The binding site on this DUF5675 domain-containing protein posed a problem of mixed charge. A cluster of acidic side chains lay in one region and a helix bearing arginines and a lysine in another, with a tryptophan and a few other nonpolar groups available for packing.

Target sequence: MELKVVRYSSSEESTLGLLLIDGVFACYTLEDEHRDVKVAGETRIPAGRYRIQLRTFGGHHWRYMKRYGAEFHKGMLQIMDVPGFTDILIHKGNDDDDTAGCLLVGDSATNNQVKDGFIGSSTVAYNRIYPVVRDTILKGSEVFIEMRDEILKKRH

The starting 93-residue minibinder: QIIRIKIPESLGEEEIDSYLNDLNYQGYGSDHIKMSEEEVNGEKYVVVEMPAKNLENIYNELKENAEAFKNDKKIQKRFERFKKFYDEAKKQQ

Structure prediction before any mutation:
């Protein structure tokens, strides 16, 4: 299974993208902004192709286990082997305050050139996408995510 | 030393998730955090247990970023949010 995030709008605070699953549009994404030098918790991950695995430990895993129960939640979706980054998850959230380097998913997006980036209906998008990726991994198939950069706009 | 921090469930899912996002800080938190539930006098709590040094390291790094990037509203907001959690954690000790 091939996930692709096409980054299309960068601001000082956030990066908006499109998530494709095997070439089919699935939802919008939100990440932290691009930085030339990483500031931990404030910087999006580099472009590249990364393996996704289920993470069955840590605070998000415990919280999602409580929220969703063990039938639905089989671990957090972790983006693996990112150079200079650890603990990069795909999870729910609406804006750059919620991301801390992670990838957020949602069914609507604002214009982050006008206001701080925001994605809506994150729970609905997560609940639709998570089972598809989860089940692929549990069947023993590999899942990869490709992060693709846009033409970056520098702040003035 | 392991510190133990109680977070009231009454704060709501978004605020609790915000604290967990901040604690999922590179290299300090996620695989060293233990989570549990506790009820005291009818009040439910999320309990976070973590190395005290990890809490201090996260706080100090966020503070240093806020000092270095004084005009970056996002960095300032993240530090001020984490400082509220940090102060409550220290108060509970």

Binder helix 1 faced target H60, R63 and R67, strand 2 lay against target W62, and helix 3 reached the acidic region around target E42 and D96. All structures and binding changes here were computed, and none was checked by experiment. Each mutant was made from the best design so far, the baseline, and compared with it. Residues are the binder's unless labelled as the target's.

## Mutant 1: S30F+R78M+R81F

Loop residue S30 hydrogen-bonded to target R55. On helix 3, R78 formed a salt bridge with target E42 and bonded to the target G41 backbone, while R81 bonded to the target D97 backbone. Replacing all three was predicted to be strongly deleterious, and the mutant was dropped. It could not be placed reliably on the target. Stripping polar groups from a charged interface was a plausible cause, though no single mutation could be blamed.

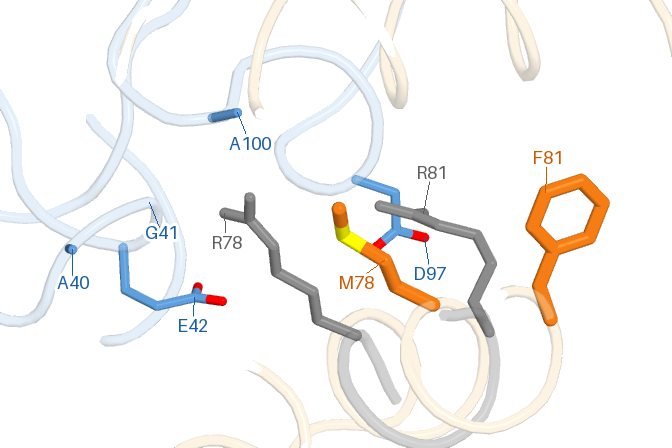
R78M and R81F are laid onto the earlier pose near target G41, E42 and D97, with old side chains gray, new ones orange and target residues blue. Each close-up shows one of several predicted models, with close polar atoms joined by dashes; the discussion ignores those that don't recur across predictions.

## Mutant 2: E64K+K77R

E64 on helix 2 had no stable partner, whereas K77 on helix 3 paired with target D97. The modelled interface improved, making this the baseline. K64 also stayed free, while R77 formed salt bridges with target E13, D96 and D97. Either arginine's broader reach or the extra net positive charge may have suited the acidic region.

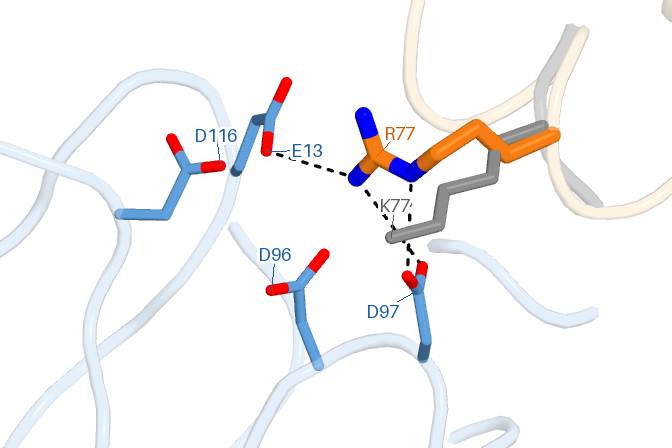
K77R is shown with target E13, D96 and D97.

## Mutant 3: Y25I+F69Y

Both positions were in loops: Y25 rested on target A40 and bonded to its backbone, and F69 lay against target V39. Predicted binding was stronger, and both mutations were kept. I25 and Y69 retained the same packing partners and E61 gained contact with target A40, although R77 lost its bridge to target D96. These contacts did not clearly explain the gain.

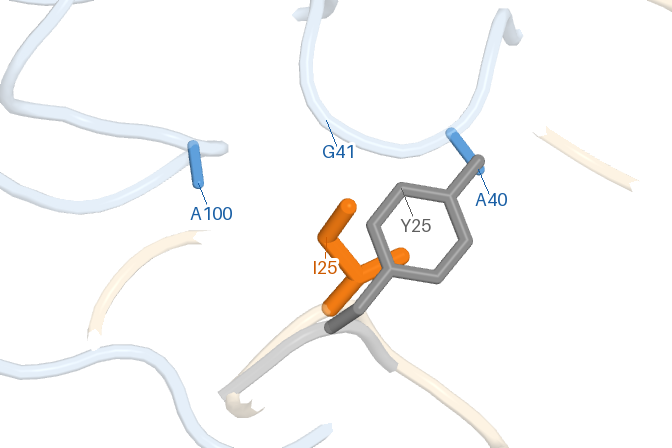
Y25I is shown beside target A40, G41 and A100.

## Mutant 4: E14K+D72K

E14 on helix 1 made no lasting contact. Loop residue D72 paired with target R35 but sat near the like charge of target E33. The double charge reversal was predicted to boost binding and was carried forward. K14 bridged to target D98 and K72 to target E12, while N65 gained a bond to the target A40 backbone. Better charge matching probably helped, though neither lysine was introduced alone.

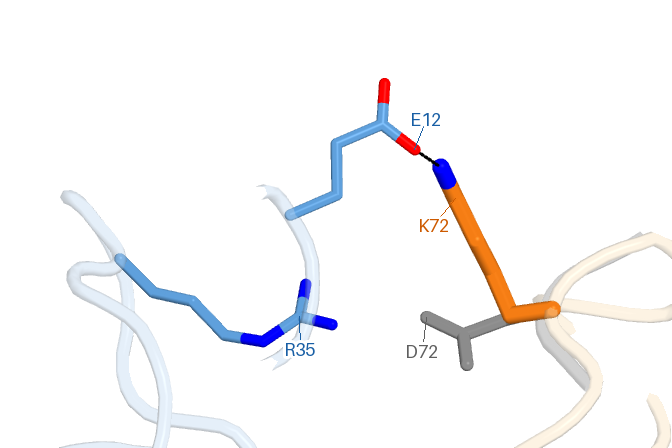
D72K is shown with target E12 and R35.

## Mutant 5: Q26Y+N65L

Loop residue Q26 lay against target F85 and T86, and N65 on helix 2 touched target V39 and bonded to the target A40 backbone. The pair was predicted to impair binding, so the baseline stood. Y26 shifted to target A40, L65 kept only the packing, and G27 lost its backbone bond to target T86. The added nonpolar surface apparently did not repay the lost hydrogen bonds.

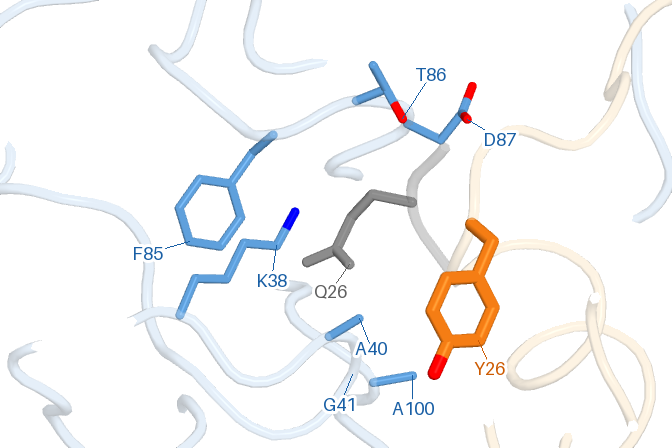
Q26Y is shown among target A40, F85 and T86.

## Mutant 6: I16W+I33W

I16 on helix 1 leaned on target R63, while loop residue I33 only grazed target G58. With both tryptophans, the modelled interface deteriorated, and neither was kept. W16 still met target R63 and W33 reached target G59, but E9 lost its bridge to target R63, and N24 let go of target H60 and D87. The bulky rings may have displaced neighbouring contacts.

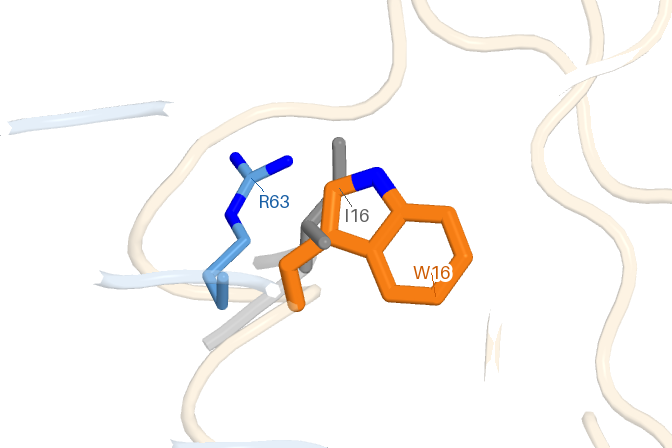
I16W is shown next to target R63.

## Mutant 7: M35F+R78K

M35 on strand 2 packed against target G59 and W62, also bonding to the latter through its own backbone. R78 bridged to target E42 and bonded to the backbone of target G41, D96 and T99. Predicted binding was weaker, leaving the baseline unchanged. F35 lost the backbone bond, and K78 kept the salt bridge but not the bonds to target D96 and T99. Lysine cannot spread hydrogen bonds as widely as arginine, which may have contributed.

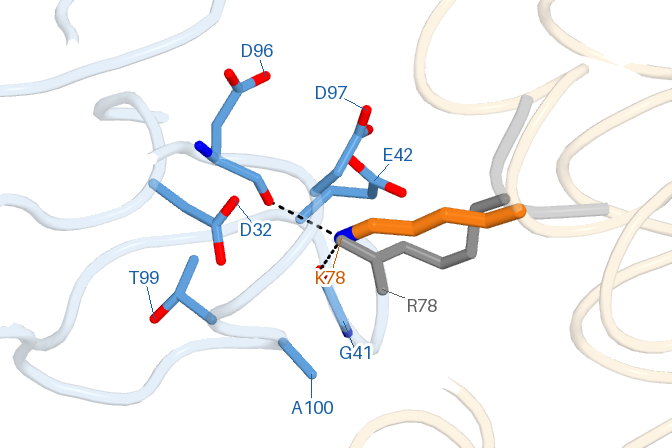
R78K is shown with target G41, E42, D96 and T99.

## Mutant 8: K14H+M35W

K14 paired with target D98, and M35 sat against target G59 and W62. This combination was predicted to diminish binding and was discarded. H14 hardly reached target D98, and W35 kept the packing without the backbone bond to target W62. Mostly uncharged histidine was probably a poor substitute for lysine, and a rigid ring may have fitted less well than flexible methionine.

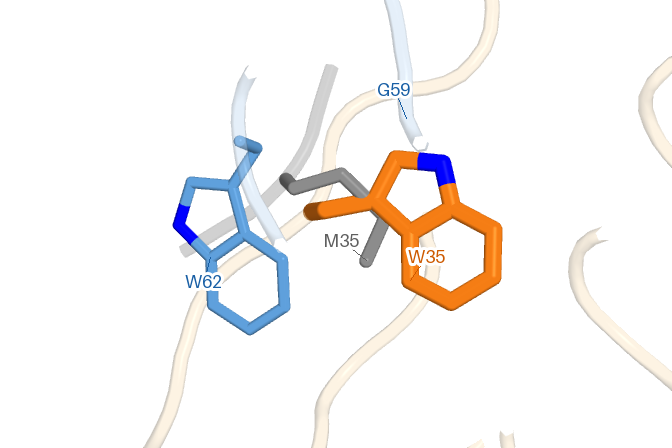
M35W is shown against target G59 and W62.

## Mutant 9: E13Q+K74Y+R78T

Binder E13 on helix 1 paired with target R67. On helix 3, K74 bridged to target D32, E33, E42 and D96, and R78 to target E42. The modelled interface deteriorated sharply, and the baseline stayed. Q13, Y74 and T78 hydrogen-bonded to target R63, R35 and E42, respectively, but the salt bridges were gone. Neutral groups seemed unable to replace charge on these surfaces.

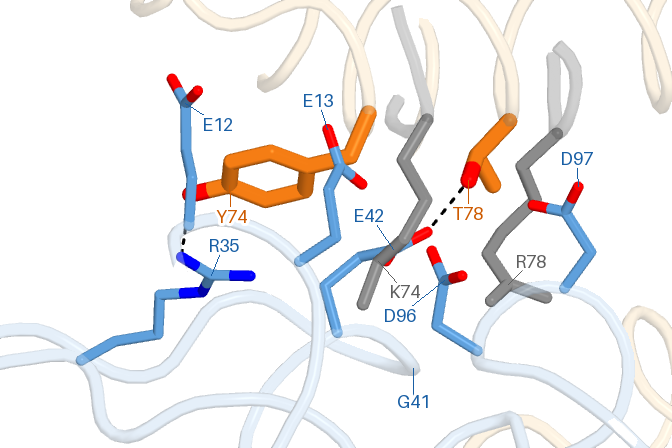
K74Y and R78T are shown with target E13, R35, E42 and D96.

## Mutant 10: K14L+E37R

K14 bridged to target D98, while E37 on strand 2 touched target W62 and paired with target K66. The mutations were predicted to be deleterious and were not retained. L14 had no steady partner, and R37 lay against target K66. Losing both ion pairs and bringing like charges together likely outweighed a new bridge from D31 to target R55.

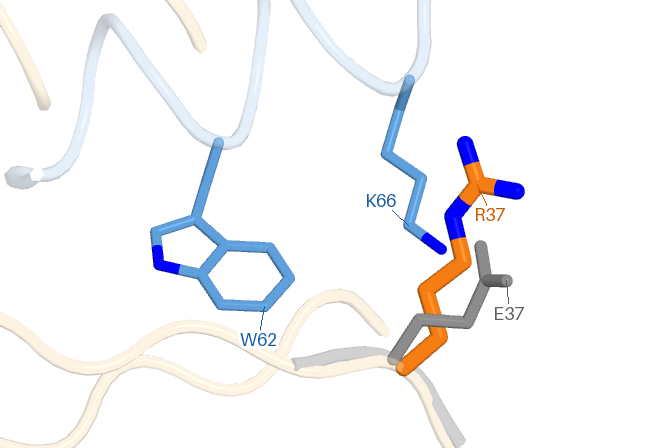
E37R is shown beside target W62 and K66.

## Mutant 11: N24S+E61Y+R81D

N24 on helix 1 touched target H60 and bonded to the target D87 backbone. E61 on helix 2 rested on target A40, and R81 bonded to the target D97 backbone. Predicted binding weakened, so the mutant was set aside. Y61 added a bond to the target A40 backbone, but S24 merely brushed target D87, D81 had no stable contact, and N65 lost its hold on target V39 and A40. The losses presumably dominated.

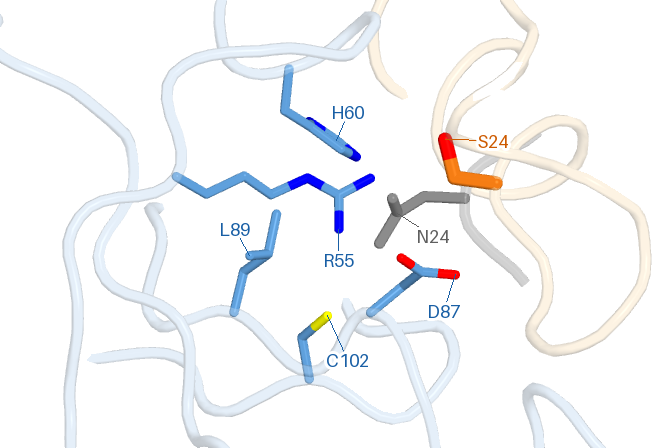
N24S is shown near target R55, H60 and D87.

## Mutant 12: E13D+K74R

Binder E13 paired with target R67, and K74 sat among target D32, E33, E42 and D96. Although both charges were preserved, the mutant was predicted to impair binding and was dropped. D13 bridged to target R63 and R67, while D17 lost its bridge to target R63. R74 paired only with target E13 and D96, suggesting that lysine's compact ammonium group fitted the acidic cluster better.

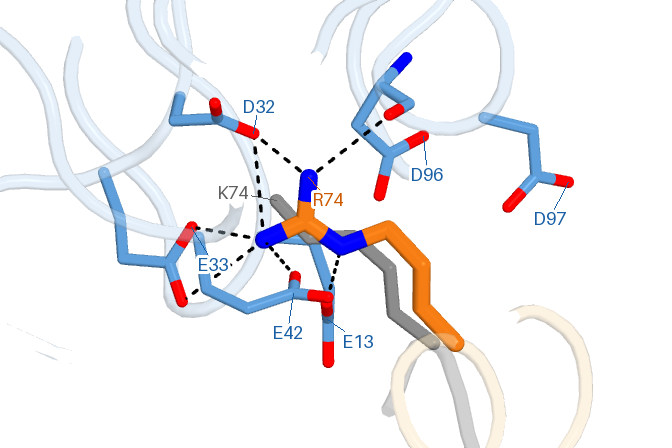
K74R is shown with target E13, D32, E33, E42 and D96.

## Mutant 13: G27N+D31F+E37K

In the loop after helix 1, the G27 backbone bonded to target T86 and D31 touched target F57. E37 paired with target K66. Predicted binding was much weaker, and nothing was kept. N27 touched target T86 without the bond, F31 found no steady partner, and K37 lost the salt bridge. The loop may have needed glycine's backbone freedom, but the charge reversal was an equally plausible cause.

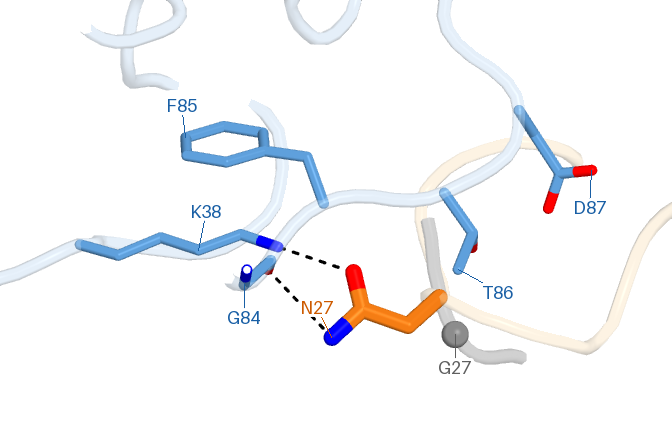
G27N is shown near target F85, T86 and D87.

## Mutant 14: N24D+Q26F+E37K

N24 contacted target H60 and D87, Q26 lay on target F85 and T86, and E37 bridged to target K66. These mutations were predicted to diminish binding greatly, and the baseline held. D24 sat near the like charge of target D87, and K37 lost the bridge. As with Y26 earlier, F26 moved to target A40 and G27 lost its bond to target T86, hinting that aromatic rings here disturbed the loop.

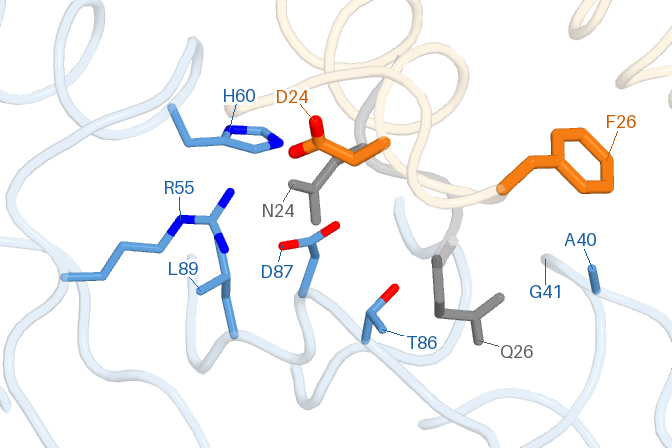
N24D and Q26F are shown with target A40, H60, T86 and D87.

## Mutant 15: E13D+N24D+R77I

Binder E13 paired with target R67, N24 contacted target H60 and D87, and R77 bridged to target D97. The combination was predicted to be beneficial and became the baseline. D13 bridged to target R63 and R67. D24, still near target D87, now paired with target R55, while D17 and L20 settled against target H60. I77 had no stable contact, so that position's salt bridge appeared dispensable. Both aspartates had appeared in losing mutants, suggesting that their companions there, or the pose, mattered.

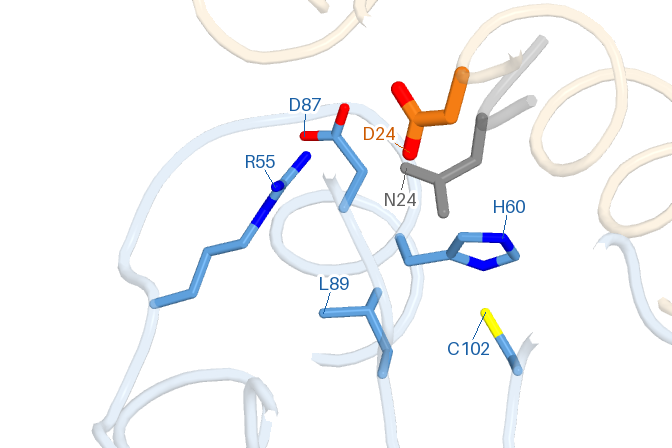
N24D is shown among target R55, H60 and D87.

## Mutant 16: D13G+M35L

D13 bridged to target R63 and R67, and M35 packed against target G59 and W62. The modelled interface deteriorated severely, and the mutant was rejected. L35 kept methionine's partners, but G13 made no lasting contact, and E9 and I16 both lost target R63. Glycine, which removes the charge and tends to destabilize helices, was the likelier cause, though it was not tested alone.

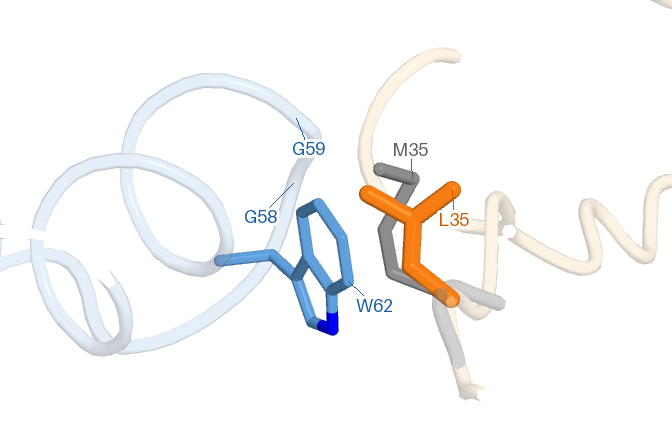
M35L is shown with target G58, G59 and W62.

## What the predictions favored

The best design was mutant 15, with predicted binding far stronger than at the start. It carried E13D+K14 from E14K, along with N24D+Y25I+E64K+F69Y+D72K+K77I.

Final sequence: QIIRIKIPESLGDKEIDSYLNDLDIQGYGSDHIKMSEEEVNGEKYVVVEMPAKNLENIYNELKKNAEAYKNKKKIQIRFERFKKFYDEAKKQQ

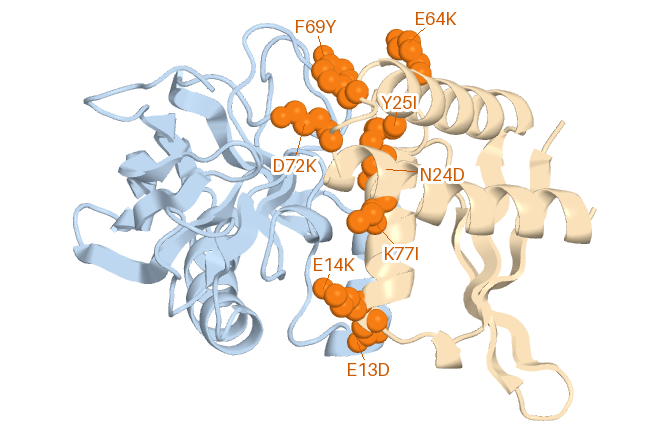
The final complex shows the target in pale blue and the binder in pale orange, with side chains that differ from the start as orange spheres.

Because mutations always came in groups, the preferences at single positions are inferences. Above all, the predictions favored matching charge locally. The target's acidic region was best served by lysine at binder position 74 and arginine at 78, supported by K14 and K72. Its basic residues called for acids: E9, D13 and D17 facing target R63 and R67, E37 facing target K66, and D24 where it could reach target R55.

Between these regions, the predictions favored moderately sized nonpolar side chains, with I16 and L20 against target R63 and M35 against target W62, plus Q26 and G27 in the loop beside target T86. They argued against neutralizing the charges at binder positions 13, 74 and 78, assuming that lysine and arginine are interchangeable, placing a positive charge at 37, or adding aromatic bulk at 16, 26 or 35.